Q: The target is a pentapeptide repeat-containing protein from Salmonella enterica, possibly a single domain of it: MNSADLSKILEEHKVWITSMRESGSRANLRDANLRDANLCDADLRDANLRDADLRDANLCGANLRDADLRGANLRDANLCDANLCGADLRGADL

The starting design is an 82-residue minibinder: QILNNPGYTKKDVSIVISFIEKFKDRKSVRYTYEEVESFLTEIGVTDDDIYNNVVALVLLAQQEKSIESALKHLRDFKKELN

Computed backbone of the complex, before any changes:
Amino acid sequence: MNSADLSKILEEHKVWITSMRESGSRANLRDANLRDANLCDADLRDANLRDADLRDANLCGANLRDADLRGANLRDANLCDANLCGADLRGADL
Amino acid sequence: QILNNPGYTKKDVSIVISFIEKFKDRKSVRYTYEEVESFLTEIGVTDDDIYNNVVALVLLAQQEKSIESALKHLRDFKKELN
């Protein structure tokens, strides 16, 4: 996935979070190719990342609270200071 | 609404410390999902919230350079959960 498409999804997701789910749209990154992606400090609360390829992604400081990460590939991802509380990680590749 | 934001508990962290200590002879802090799943089954954990939190904490512990550093950060974090 290119960075312009990712930026658009994250912008809509931020609106969705800050409007208390009344506008914007929940990030749908299911099956997304996010290998090597820069997601530093990204607000991904409640995001759909099911089966996403996050290998070598920079998720430092990312907020992944309550995100759906089932089946996601997180090998070698940088998760320093990330918040994974409540995230669903069943079947994820660690 | 409030129940949608569960925090880590001292129990979650204690389970992770026990898991990492089981593999203390290992040279790295790299674990597989299957190893965590097997451990949780062995100790009888069936609660999905504990399961998810334990997997998340193991993944965060893997960011450390050594088992000793991972255990230190987990023990410090456990103190913060009051």

How does it sit?

A: Every structure and binding outcome here is computed, with none measured. The binder lies against loops near the target's C-terminus. On its third helix, V55, A56, L59 and L60 cover the target's L79, L84, L89 and L94, while N53, Q62 and Q63 hydrogen bond to target backbone. Binder Y33 and Y51 rest against target R90, and binder Y8 meets target C85.

Q: Y51Q in the binder: keep or toss, going by predicted binding?

A: Either; predicted binding is about the same, and the parent, the best design so far, stays. Glutamine gives up the tyrosine's packing on target R90, while binder Y33 gains contact with target L89. The ring at 51 seems dispensable.

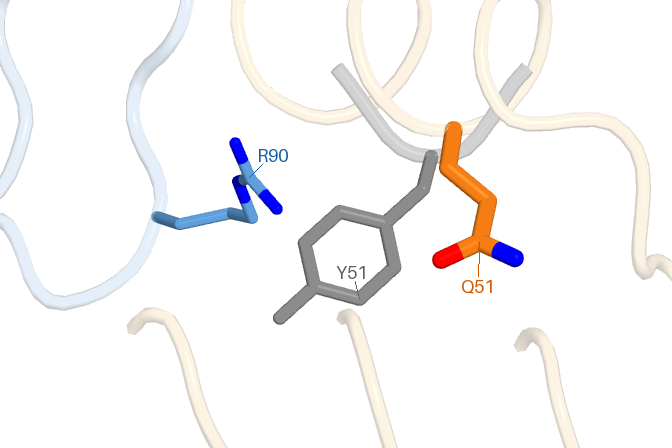
Y51Q beside target R90, with the old side chain gray, the new one orange and target residues blue. Only one of the repeated predictions is pictured each time, with dashes for its possible hydrogen bonds; the text follows the consensus of the predictions, so the two can differ.

Q: Claim: the Q63N variant and the parent are predicted to bind about equally. True or false?

A: False; the variant is predicted to bind worse. Asparagine still packs on target L79 and bonds to its backbone, but binder R30 loses its salt bridge to target D76, and binder L59 leaves target L84. The shorter side chain may hold its bond only by shifting the binder.

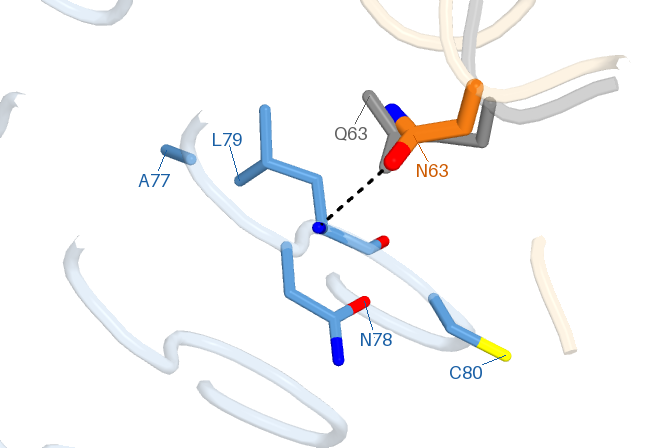
Q63N near target N78, L79 and C80.

Q: Do L59Y, L60A and Q62E together sacrifice predicted binding strength?

A: Yes, a great deal, and no reliable bound arrangement emerges. In the parent, both leucines cover the target's leucine patch and Q62 bonds to target L94's backbone. A bulky ring, a shortened side chain or a new charge could each disturb that fit.

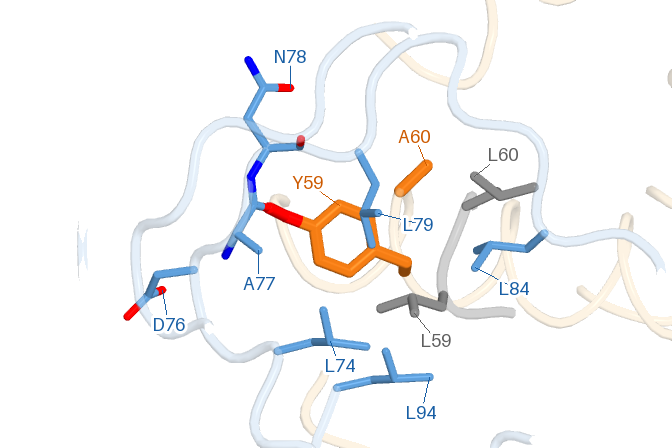
L59Y and L60A with target L79, L84 and L94.

Q: What outcome would you anticipate for A61M?

A: A large predicted improvement, making this the new parent. Neither residue touches the target steadily. Elsewhere, binder D48 gains a salt bridge to target R90, and binder Q62 loses its bond to target L94. Methionine might improve the binder's internal packing, but the contacts don't establish a cause.

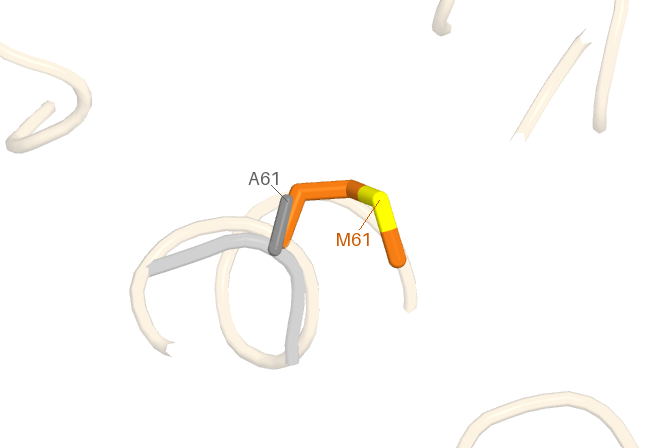
A61M, with no target residue near enough to draw.

Q: I only have budget for predicted improvements. Does Y8V qualify?

A: It doesn't; predicted binding drops sharply. Tyrosine packs on target C85 and bonds to its backbone, and valine does neither. Binder N4 and N5 find new backbone bonds, but binder P6 loses its bond to target R65, and binder N53 its bond to target G86. The tyrosine probably anchors this loop.

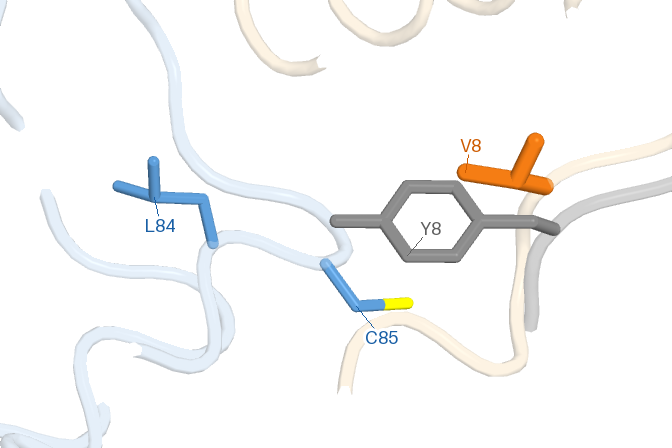
Y8V beside target L84 and C85.

Q: Y8F: keep or toss?

A: Toss; predicted binding worsens, though less than with valine. Phenylalanine keeps the packing on target C85 but lacks the hydroxyl for the hydrogen bond. Ring and hydroxyl both appear to contribute.

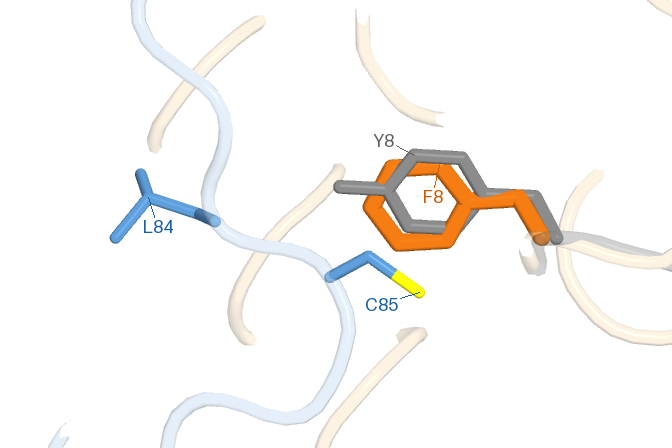
Y8F beside target L84 and C85.

Q: Claim: S28E leaves predicted binding about equal. True or false?

A: False; it is predicted to bind better and becomes the parent. Neither serine nor glutamate has a lasting target contact. Binder Q63 adds a bond to target C80's backbone, though how the edit brings that about is unclear.

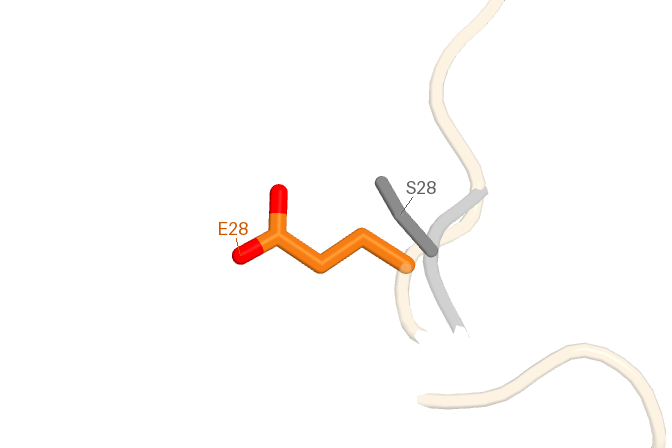
S28E, with no target residue within drawing range.

Q: Do Q1N, Y8L and A56V together sacrifice predicted strength?

A: Yes, heavily. Binder residue 1 loses its backbone bond to target D81, leucine at 8 fails to hold target C85, and valine at 56 still packs on target L84. Binder D48 and Y51 also let go of target R90. Losing Y8 is a plausible cause, though it isn't isolated here.

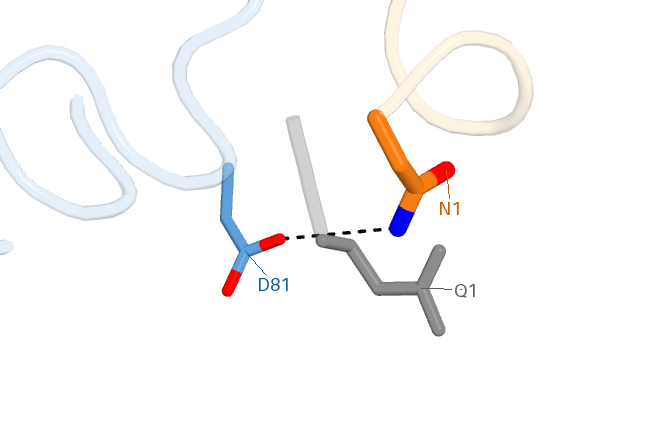
Q1N near target D81.

Q: What would you anticipate from P6G, T32L and Q63H?

A: A steep predicted decline. Glycine keeps the backbone bond to target R65, and residue 32 still only grazes target L94. Histidine keeps the bond to target L79 and packs on target C80, but no longer bonds to it. That loss or a floppier glycine loop may matter; the edits can't be separated.

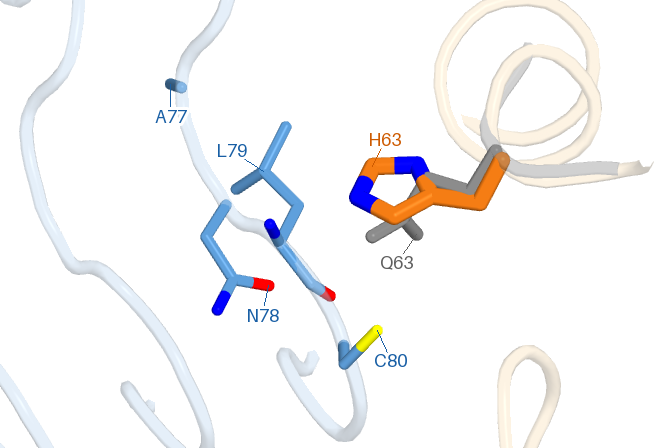
Q63H near target N78, L79 and C80.

Q: Does P6S qualify for my improvements budget?

A: It doesn't; predicted binding is flat, so the parent stands. The bond to target R65 comes from the binder's backbone, which serine supplies as well. Binder Q1 loses its bond to target D81 at no evident cost.

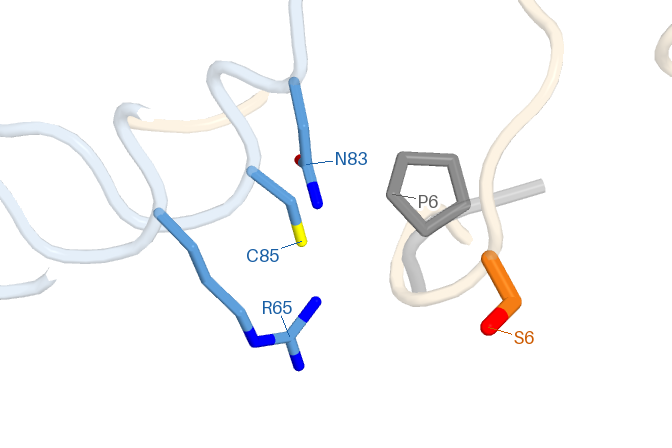
P6S with target R65, N83 and C85.

Q: Y8I: keep or toss?

A: Toss; predicted binding is far worse. Like valine, isoleucine loses both the packing and the bond at target C85, and binder P6 releases target R65. Hydrophobicity alone apparently can't replace tyrosine's reach and hydroxyl.

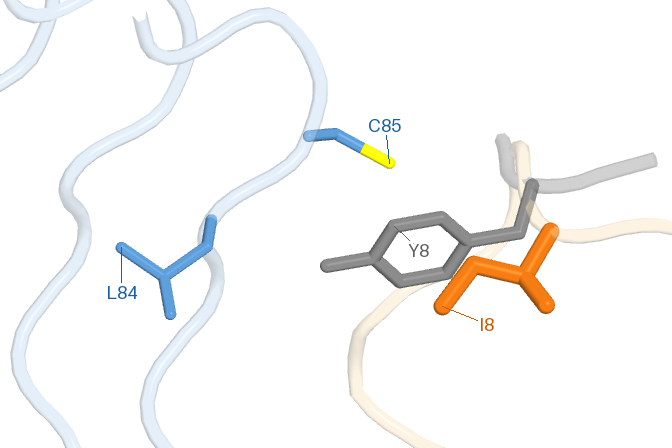
Y8I beside target L84 and C85.

Q: Claim: a variant with Y8W, N53S and L59F is predicted to match the parent. True or false?

A: False; it is predicted to bind far worse, with no dependable placement on the target. The edits replace the residues that bond to target C85 and G86 and put a ring against the leucine patch. Any of them could be responsible.

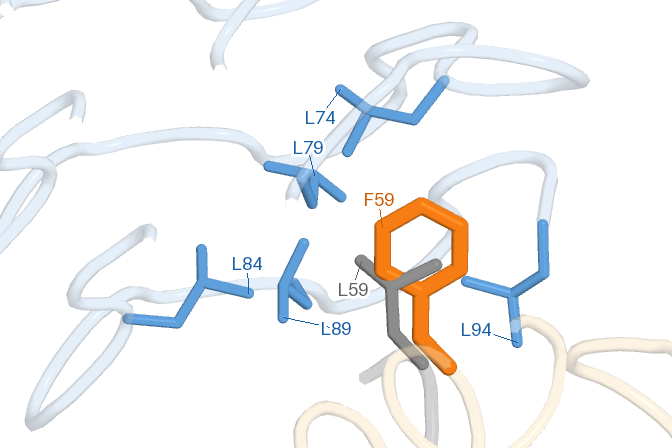
L59F among target L74, L79, L84, L89 and L94.

Q: Does P6Q sacrifice predicted strength?

A: No, predicted strength is preserved, and the parent is unchanged. Glutamine keeps the backbone bond to target R65 and adds packing and a hydrogen bond with target N83. Extra contacts need not bring a gain, perhaps because fixing a flexible side chain has its own cost.

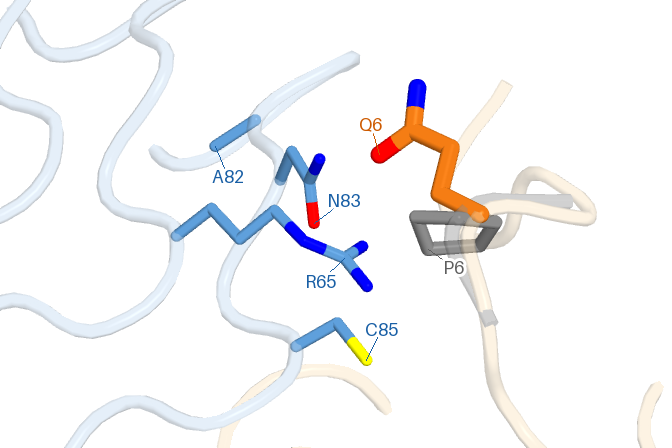
P6Q with target R65, N83 and C85.

Q: What would you anticipate from N4D, R30K and D48Y?

A: A large predicted decline. Residue 4 has no steady contact either way. Lysine loses the arginine's bond to target L94's backbone and only brushes target D76. Tyrosine trades the salt bridge with target R90 for packing on it and hydrogen bonds to it and target D88. Binder Q1, P6 and Y51 lose contacts too, so the blame can't be assigned.

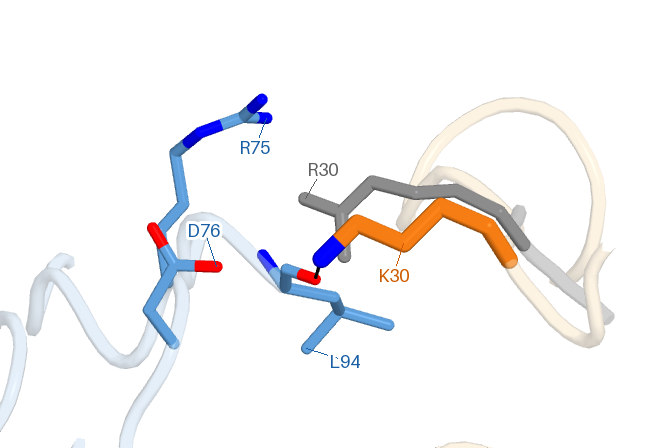
R30K with target R75, D76 and L94.

Q: Does the combination of N5F, Y31F and I43V qualify for my budget?

A: It qualifies; predicted binding goes up, and it becomes the parent. N5 has no steady contact by this point, whereas phenylalanine lies against target D81, A82 and N83. Residue 31 still just skims target L94, and 43 stays off the interface. The added packing is a likely explanation, but N5F isn't tested alone.

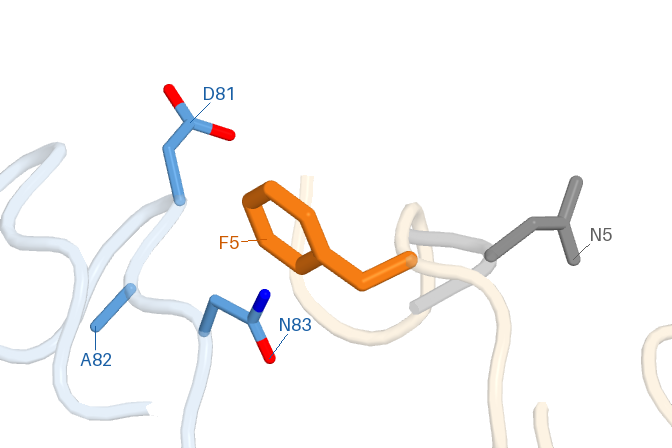
N5F with target D81, A82 and N83.

Q: F5N, R30D and L59W: keep or toss?

A: Toss; predicted binding is much worse, and the model finds no convincing complex. The edits remove the ring at 5, replace the arginine that bonds to target L94 with an acid, and may crowd the target's leucines with tryptophan. Their separate effects are unknown.

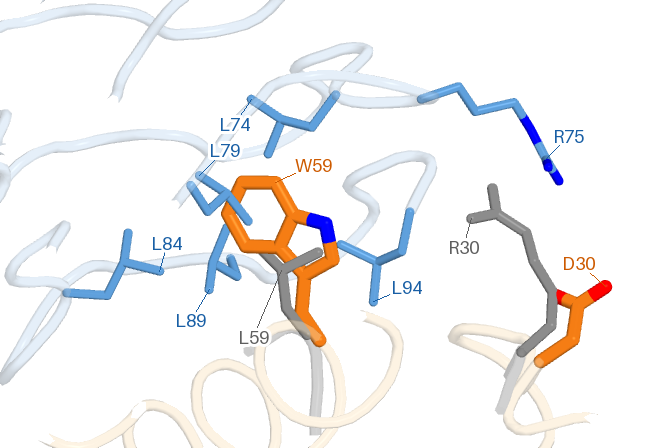
L59W and R30D with target R75, L79, L84, L89 and L94.

Q: Claim: N53S, L59F and L60M together leave predicted binding about equal. True or false?

A: False; predicted binding falls a long way. Serine loses the bond to target G86. Phenylalanine keeps target L79 and L94 but exchanges L84 and L89 for L74, while methionine stays on L84. Binder P6 and Y8 lose their hydrogen bonds too, suggesting the combination unseats the binder.

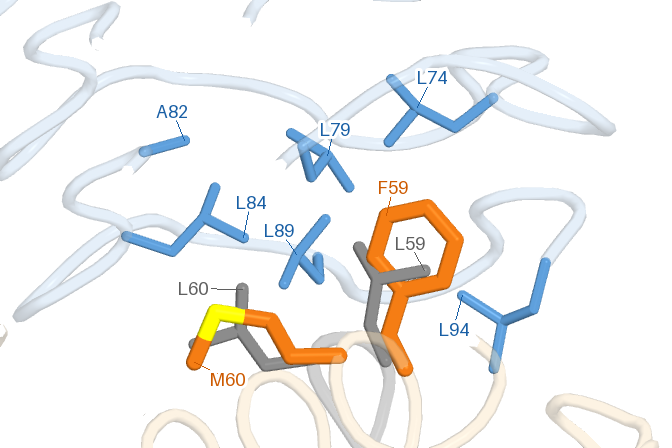
L59F and L60M with target L74, L79, L84, L89 and L94.

Q: Which design comes out best overall?

A: The one carrying A61M, S28E, N5F, Y31F and I43V, predicted with a confident interface to bind far better than the start: QILNFPGYTKKDVSIVISFIEKFKDRKEVRFTYEEVESFLTEVGVTDDDIYNNVVALVLLMQQEKSIESALKHLRDFKKELN

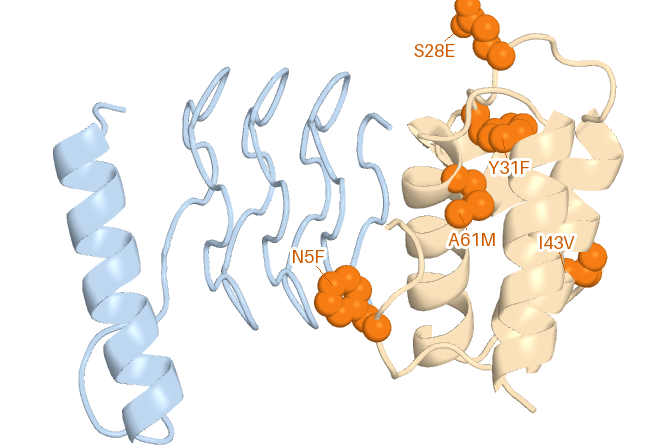
The final complex, with the target pale blue, the binder pale orange and the changed side chains as orange spheres.

Q: What does this target want from a binder?

A: The predictions favor compact hydrophobic side chains at binder 55, 56, 59 and 60 over the target's leucine patch. They favor tyrosine at 8 for target C85, and glutamine over asparagine at 63 for target L79 and C80. The best design also has F5 against target D81 to N83, N53 and R30 bonding to target backbone, and D48 paired with target R90, though none is tested alone. Away from the interface, M61 and E28 help in the model, while positions 6 and 51 tolerate the single edits tried. Avoid replacing Y8, especially with aliphatic residues, and be wary of aromatics at 59: every variant with one fares far worse in the predictions, although always alongside other edits.